The target is a cupin from Alphaproteobacteria.

Target sequence: MSTKLDKKTSDLAAERKIASHKILLENDEMIVTHWVFKPGEQTGWHLHEMDYMPIQLSEGKLMFEFPDGSTNEIDYVPRTASIIKAPLEHNAINTSNMDVIALEIEFKK

Starting antibody Fv, numbered sequentially along each chain: VH: DVQLQESGPGLVKPSQSLSLTCSVTGYSIAKGFVFSWIRQFPGNKLEWMGYILYSGRTTFNPSLKSRFSITRDTSKNQFFLKLNSVTTEDTATYYCTRVFGPTMYLDFWGQGTSVTVSS VL: DIQLTQTTSSLSASLGDRVTISCRASQDVGDVLNWYQQKPDGTVKLLIYYTDRLHSGVPSRFTASGSGRDYSLAISNLEQEDIATYFCQQTQYYPFTFGGGTKLEIK

Computed backbone of the complex, before any changes:
Amino acid sequence: MSTKLDKKTSDLAAERKIASHKILLENDEMIVTHWVFKPGEQTGWHLHEMDYMPIQLSEGKLMFEFPDGSTNEIDYVPRTASIIKAPLEHNAINTSNMDVIALEIEFKK
Amino acid sequence: DVQLQESGPGLVKPSQSLSLTCSVTGYSIAKGFVFSWIRQFPGNKLEWMGYILYSGRTTFNPSLKSRFSITRDTSKNQFFLKLNSVTTEDTATYYCTRVFGPTMYLDFWGQGTSVTVSS
Amino acid sequence: DIQLTQTTSSLSASLGDRVTISCRASQDVGDVLNWYQQKPDGTVKLLIYYTDRLHSGVPSRFTASGSGRDYSLAISNLEQEDIATYFCQQTQYYPFTFGGGTKLEIK
Repeated sequence: MSTKLDKKTSDLAAERKIASHKILLENDEMIVTHWVFKPGEQTGWHLHEMDYMPIQLSEGKLMFEFPDGSTNEIDYVPRTASIIKAPLEHNAINTSNMDVIALEIEFKK
Repeated sequence: DVQLQESGPGLVKPSQSLSLTCSVTGYSIAKGFVFSWIRQFPGNKLEWMGYILYSGRTTFNPSLKSRFSITRDTSKNQFFLKLNSVTTEDTATYYCTRVFGPTMYLDFWGQGTSVTVSS
Repeated sequence: DIQLTQTTSSLSASLGDRVTISCRASQDVGDVLNWYQQKPDGTVKLLIYYTDRLHSGVPSRFTASGSGRDYSLAISNLEQEDIATYFCQQTQYYPFTFGGGTKLEIK
């Protein structure tokens, strides 16, 4: 039992495995990255410097952590897309018991 | 157009603290860059020390986290390294770098500043 | 920690040659592997990110390939300016780690 205070430190992130990711396409307009999170894996804390479109390809859950200590957990529904404006700093963690799969399309302009 | 320049003392005595500055030009760090510190030991070995994000949140190489901190001053457009309780094993050239992209590569590097830890 | 091994610590080659520099990871790094050039004056530049993607402004005579644990950088038509030490880096897993470097000399 140590739930609420455990959310505040970035040092815990350095001890989780980063999820497998692969660039599928990169050109002058965009970068398309494919992510596969095994249970408990994370992106690591990072900054999206470009507007981007996450596309959910699987079921499962990602928990997002934000710099102010807040979190947001998203149930993944395949073929769901959204647009998120930069800048956005966060970490994403697979809190479900199944693989979570996503595409991220980052727009260079 | 982004440029990075390290500065600080070239000589530090054992057991003291090492403090270095990375000055950024061509971009306001308040707008959201990710920056890291890398050091290169005699014999060419490179070590990733850690990075600092837009919010000031840090992620460190676990081998260094108890001695090492990164801070920033957005009004001066600068990042700082502090390494406590240094030994001769901390003698290295220190680089600040920008971290970019989904795969966290280091697309801009400063010129490096040499630090010797010696009595 | 992921160890990256560049077994050749130095290479000597002639202008116009093609050379290949190898990097082997202690485990699969999922293609998240980058290459950097460090000139003799200490300046460092990114050459290649994500196995084979050429960074903006890098000449096309630099190419790279690999997968899993095994990666390589190739330089065609060597020029005098290619005298440098070349480092691989993985950023798939914390802590991010570098290879030991391969120094290229001309002549």

All structures and binding outcomes described here were computed, not measured.

## Round 1

Heavy Phe33Trp + light Tyr94Gln made predicted affinity far lower, and the starting Fv remained the working design. Phe33 in CDR-H1 had only grazed target Leu47, whereas Tyr94 in CDR-L3 had rested against target Ala13, Ala14 and Ile18. Polar glutamine may have suited that nonpolar patch poorly, but no reliable pose emerged to check this.

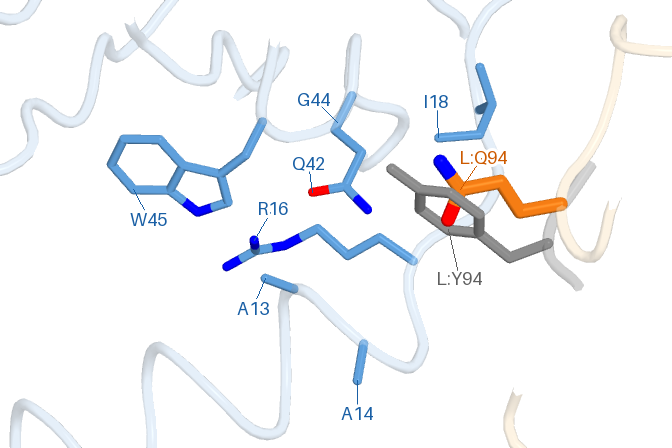
Light Tyr94Gln near target Ala13, Ala14 and Ile18, with the old side chain gray, the new one orange and target residues blue. These views use one predicted model apiece and draw its polar contacts as dashes; the text follows the consensus of the predictions, so the two can differ.

## Round 2

With heavy Leu53Ile + light Tyr93Trp, the Fv was predicted to bind far worse and could not be placed confidently. Leu53 in CDR-H2 had nestled against target Trp45, His46 and Glu89, while Tyr93 had brushed target Ile18. Isoleucine's earlier branch or tryptophan's bulk could have spoiled the fit.

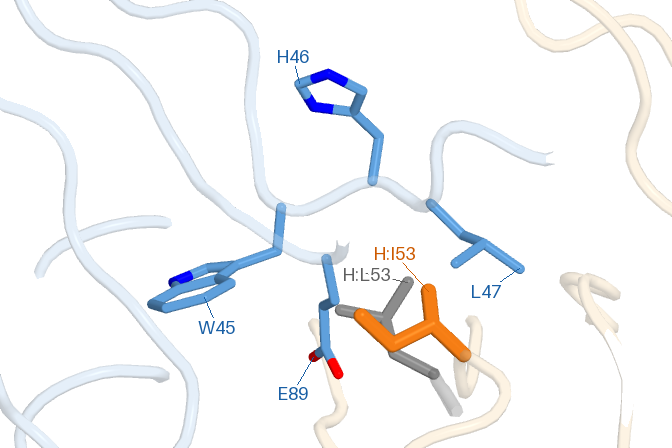
Heavy Leu53Ile beside target Trp45, His46 and Glu89.

## Round 3

Light Gly30Ser + light Arg53Leu was far less likely to bind, by the model. Gly30 in CDR-L1 had skimmed target His21, and Arg53 in CDR-L2 had lain against target Ile23. Leucine would ordinarily suit such a neighbor, and with the new pose uncertain, the loss went unexplained.

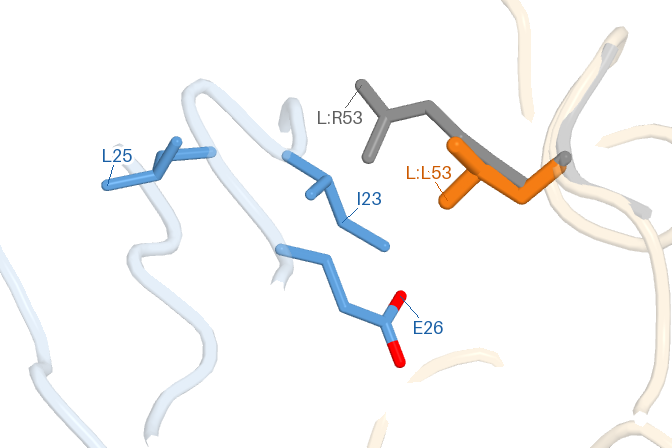
Light Arg53Leu, overlaid on the earlier pose, near target Ile23, Leu25 and Glu26.

## Round 4

Heavy Arg57Lys + light Tyr50Trp gave much lower predicted affinity and no dependable pose. Arg57 in CDR-H2 had leaned on target Trp45, where lysine would keep the charge but lose the flat guanidinium group. Tyr50 in CDR-L2 had covered target Lys22 and Ile23 and hydrogen-bonded to the latter's backbone, using a hydroxyl that tryptophan lacks.

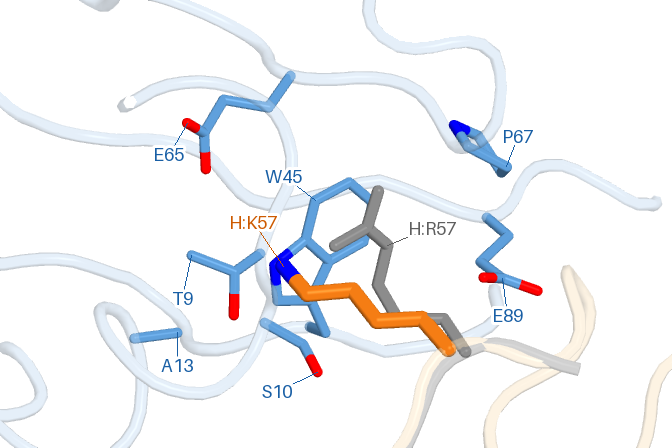
Heavy Arg57Lys, overlaid on the earlier pose, near target Trp45, Pro67 and Glu89.

## Round 5

Heavy Val34Ala + heavy Arg98Leu + heavy Met104Phe was predicted to bind much worse. Val34 had contacted target Leu47, which alanine might not reach. In CDR-H3, Arg98 had had no lasting partner, and Met104 had lightly touched target Trp45 and His46. Without a trustworthy pose, the cause stayed open.

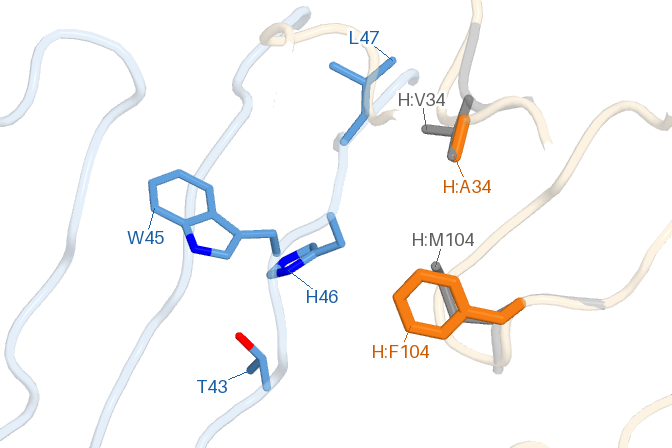
Heavy Met104Phe and Val34Ala, overlaid on the earlier pose, near target Trp45, His46 and Leu47.

## Round 6

Light Tyr50Asp alone left the Fv far less likely to bind, by the model, with no settled pose. The starting design apparently depended on the ring lying over target Lys22 and Ile23, or on its hydrogen bond, and a short carboxylate could not stand in for it in that setting.

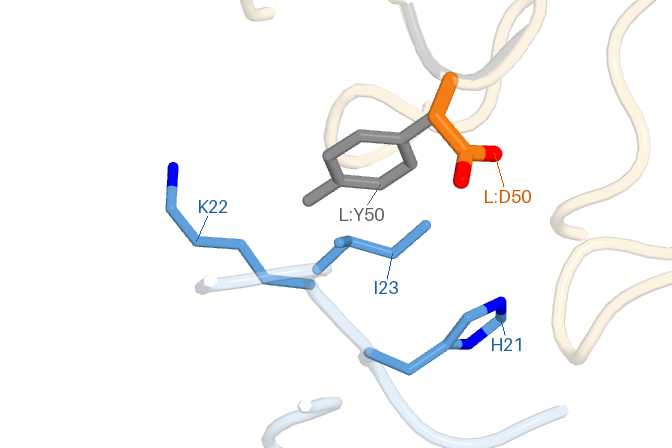
Light Tyr50Asp, overlaid on the earlier pose, beside target His21, Lys22 and Ile23.

## Round 7

For heavy Phe100Gln + light Tyr94Met, predicted affinity was far lower. Phe100 in CDR-H3 had sat against target Glu49, and Tyr94 against target Ala13, Ala14 and Ile18. Both rings gave way to flexible chains, perhaps costing shape complementarity, though the resulting pose was too uncertain to read.

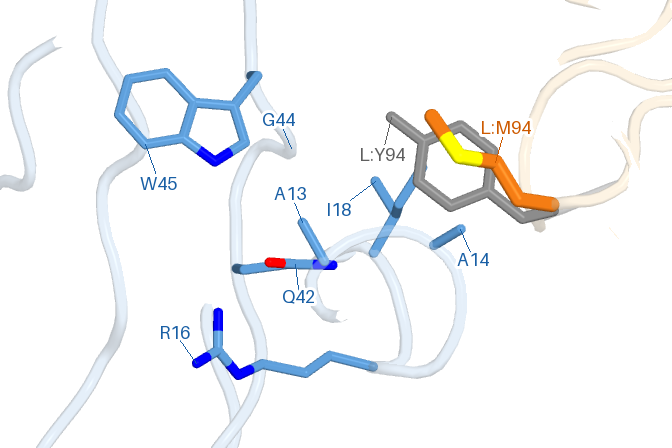
Light Tyr94Met near target Ala13, Ala14 and Ile18.

## Round 8

Heavy Thr58Ile + heavy Met104Tyr + light Tyr50Phe was predicted to bind better and became the working design. Where Met104 had made glancing contact, tyrosine pressed against target Ile18 and His46 and hydrogen-bonded to the backbone of target Thr43, Gly44 and Trp45. Phe50 lost the tyrosine's hydrogen bond but spread across target His21, Lys22 and Ile23. Position 58 in CDR-H2 lost its backbone bond to target Ser10, and heavy Phe100 moved from target Glu49 to Ile31 and Met50. Tyr104 looked the likeliest contributor, but was not tested alone.

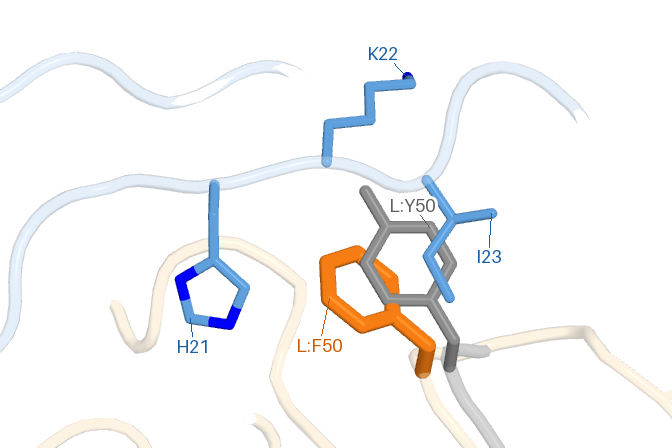
Light Tyr50Phe beside target His21, Lys22 and Ile23.

## Round 9

Heavy Val34Thr + light Phe50Tyr + light Tyr93Phe lowered predicted affinity. The restored hydroxyl at 50 bonded to the backbone of target His21 and Lys22, and Phe93 kept the tyrosine's contact with target Lys17. Thr34, however, only brushed target Leu47 and Glu49, suggesting that valine's nonpolar fit against Leu47 was missed.

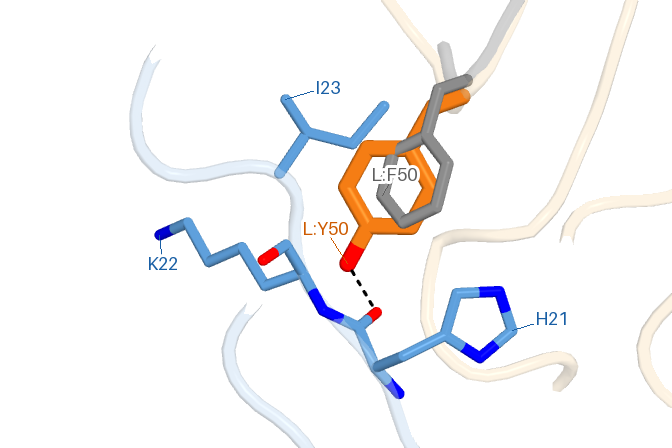
Light Phe50Tyr beside target His21, Lys22 and Ile23.

## Round 10

Heavy Tyr54Leu + light Phe50Asp was more likely to bind, by the model, and was carried forward. Leu54 in CDR-H2 kept the contact with target Leu47 and the backbone bond to target Glu89, and added target Pro87, a natural partner for an aliphatic side chain. Asp50 covered less surface than the ring but hydrogen-bonded to the backbone of target Ile23. Light Gln92 also gained a backbone-to-backbone bond with target Ile18. Aspartate at 50 had been costly in round 6, so its effect seemed to depend on the surrounding substitutions.

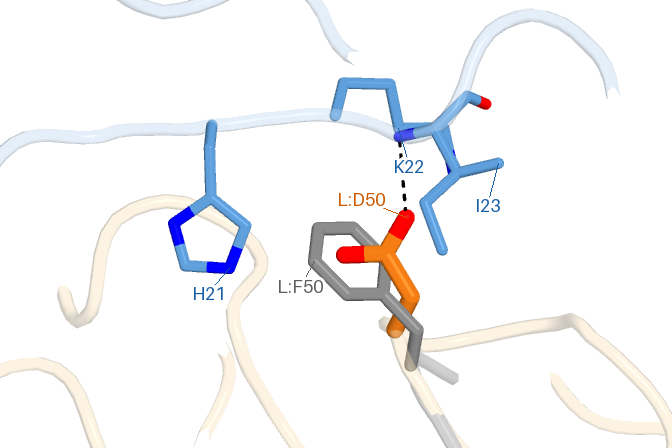
Light Phe50Asp beside target His21, Lys22 and Ile23.

## Round 11

The variant with heavy Phe60Ser + light Tyr93Gln + light Tyr94Ile was predicted to bind worse. Position 60 stayed clear of the target. Gln93 traded target Lys17 for contact and a backbone bond with Ile18, but Ile94 lost the tyrosine's hold on target Ala13, Ala14 and Ile18, and light Phe96 left Ile18 too. That lost packing plausibly outweighed the new bond.

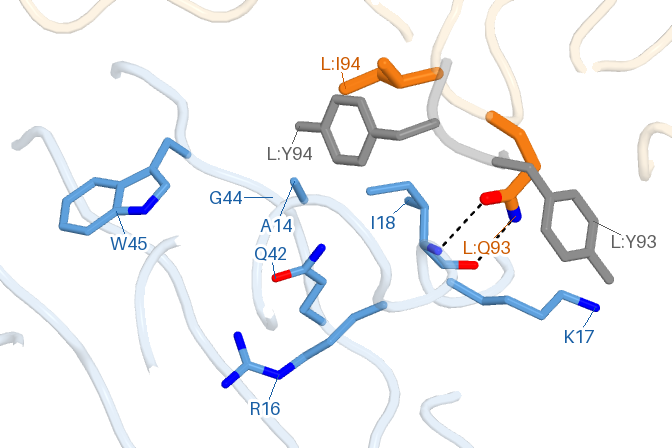
Light Tyr94Ile and Tyr93Gln near target Ala14, Lys17 and Ile18.

## Round 12

Predicted affinity was lower with light Asp50Tyr + light Gln92His. Tyr50 again spanned target His21 to Ile23, bonding to the backbone of His21 and Lys22 instead of Ile23. His92 in CDR-L3 stayed against target Lys17 but lost glutamine's hydrogen bonds to the Ile18 backbone, a possible reason for the decline.

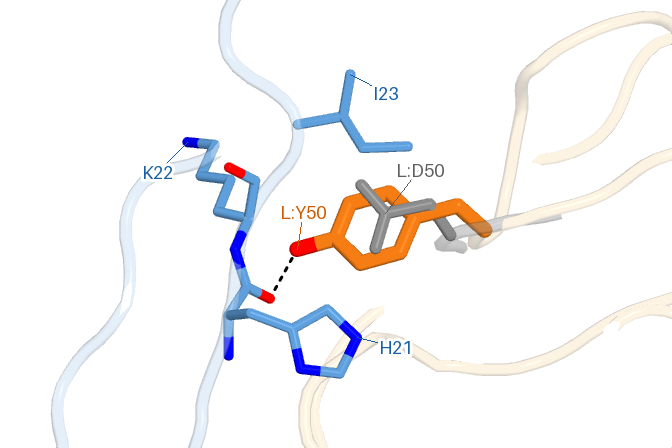
Light Asp50Tyr beside target His21, Lys22 and Ile23.

## Round 13

Heavy Arg98Glu + heavy Pro102Ile + light Gly30Ile was far less likely to bind, by the model, and yielded no credible pose. Arg98 had by now formed a salt bridge with target Glu49, which glutamate would be expected to repel. Pro102 had fitted against target Trp35 and His46 and probably stiffened CDR-H3. Isoleucine at 30 added bulk where glycine had skimmed target Ser20 and His21.

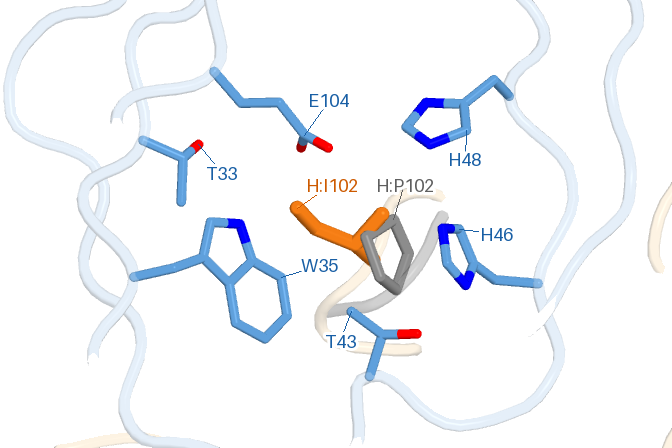
Heavy Pro102Ile near target Trp35, His46 and His48.

## Round 14

Heavy Gly32Ser + heavy Leu53Asn + light Tyr94Met brought far lower predicted affinity and an unresolved pose. Gly32 had only bordered target Leu47 and Glu49. The other substitutions put a polar amide where leucine had met target Trp45, His46 and Glu89, and again removed the ring from target Ala13, Ala14 and Ile18. Either could have been damaging.

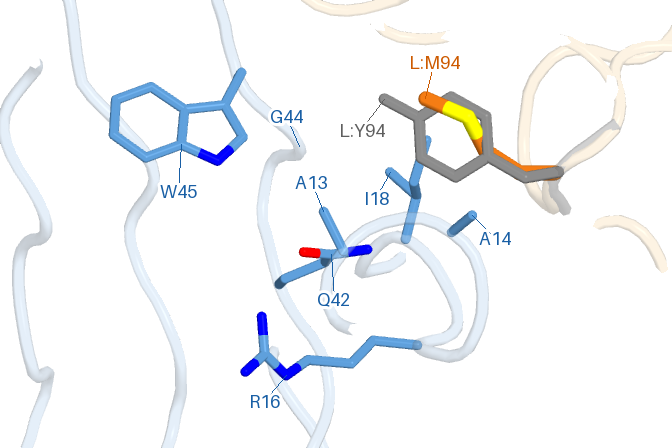
Light Tyr94Met, overlaid on the earlier pose, near target Ala13, Ala14 and Ile18.

## Round 15

Heavy Tyr104Asn + light Thr91Trp left predicted affinity about the same, and the working design stood. Asn104 lost the tyrosine's packing and backbone bonds, merely grazing target Thr43, while Trp91 touched target Ile18 as lightly as threonine had. Heavy Pro102 gained target His48, and light Asp50 formed a salt bridge with target Lys22. These may have compensated, or Tyr104 mattered less than its contacts implied.

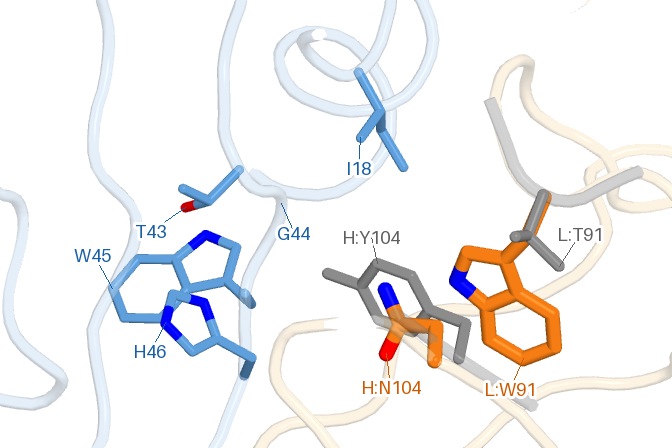
Heavy Tyr104Asn and light Thr91Trp near target Ile18, Thr43, Gly44, Trp45 and His46.

## Round 16

With heavy Phe100Tyr alone, predicted affinity was higher, and the substitution was kept. The ring gave up target Ile31 and Met50, and its new hydroxyl hydrogen-bonded to target Glu106, a carboxylate well suited to such a donor. Heavy Thr103 replaced Pro102 against target Trp35, and light Gly30 and Gln92 gained bonds to target Ser20 and the Ala19 backbone, respectively. The benefit may therefore have included a wider resettling.

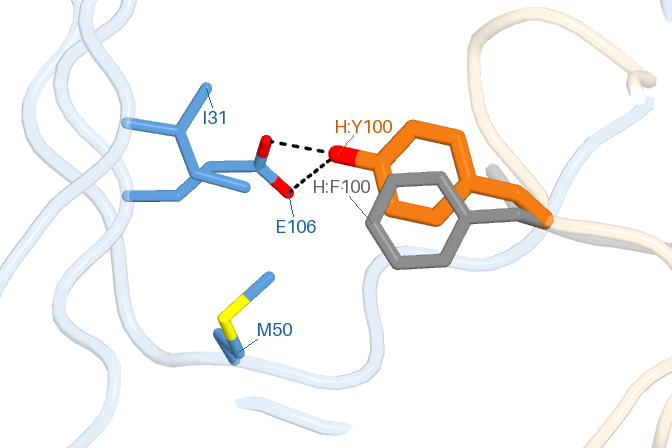
Heavy Phe100Tyr near target Ile31, Met50 and Glu106.

## The final design

The round 16 design was the best overall, predicted to bind far better than the start and with a confidently modelled interface. It carried heavy Tyr54Leu + Thr58Ile + Phe100Tyr + Met104Tyr and light Tyr50Asp.

Final sequences: VH: DVQLQESGPGLVKPSQSLSLTCSVTGYSIAKGFVFSWIRQFPGNKLEWMGYILLSGRITFNPSLKSRFSITRDTSKNQFFLKLNSVTTEDTATYYCTRVYGPTYYLDFWGQGTSVTVSS VL: DIQLTQTTSSLSASLGDRVTISCRASQDVGDVLNWYQQKPDGTVKLLIYDTDRLHSGVPSRFTASGSGRDYSLAISNLEQEDIATYFCQQTQYYPFTFGGGTKLEIK

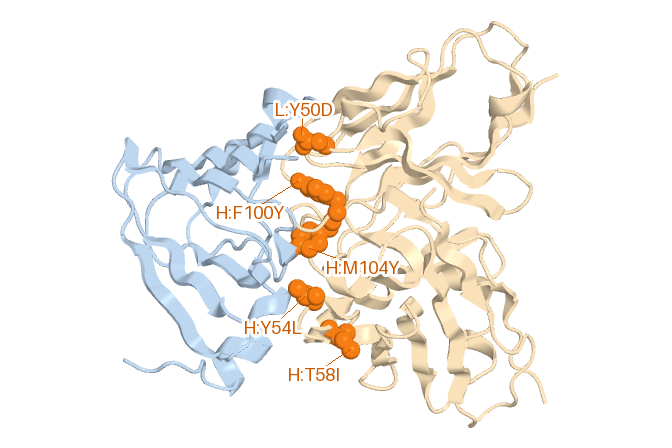
The final complex, with the target pale blue, the Fv pale orange and side chains differing from the start as orange spheres.

## What this target wants

On the heavy chain, the predictions favored aliphatic side chains at 34, 53 and 54 around target Trp45 to Leu47 and Pro87, with CDR-H2 hydrogen-bonded to target Glu89. The clearest preference was for tyrosine over phenylalanine at 100, reaching target Glu106. Tyr104 engaged the backbone of target Thr43 to Trp45, though it appeared replaceable.

On the light chain, they favored Tyr94 against target Ala14 and Ile18, and Gln92 bonded to the backbone of target Ile18 and Ala19. Beside target Lys22 and Ile23, position 50 accommodated phenylalanine or aspartate, but aspartate only alongside other changes.

The predictions argued against replacing light Tyr94 or heavy Leu53, making heavy 34 smaller or polar, enlarging light Gly30, and putting an acid at heavy 98, near target Glu49. Each of those warnings came from combined substitutions and remains an inference.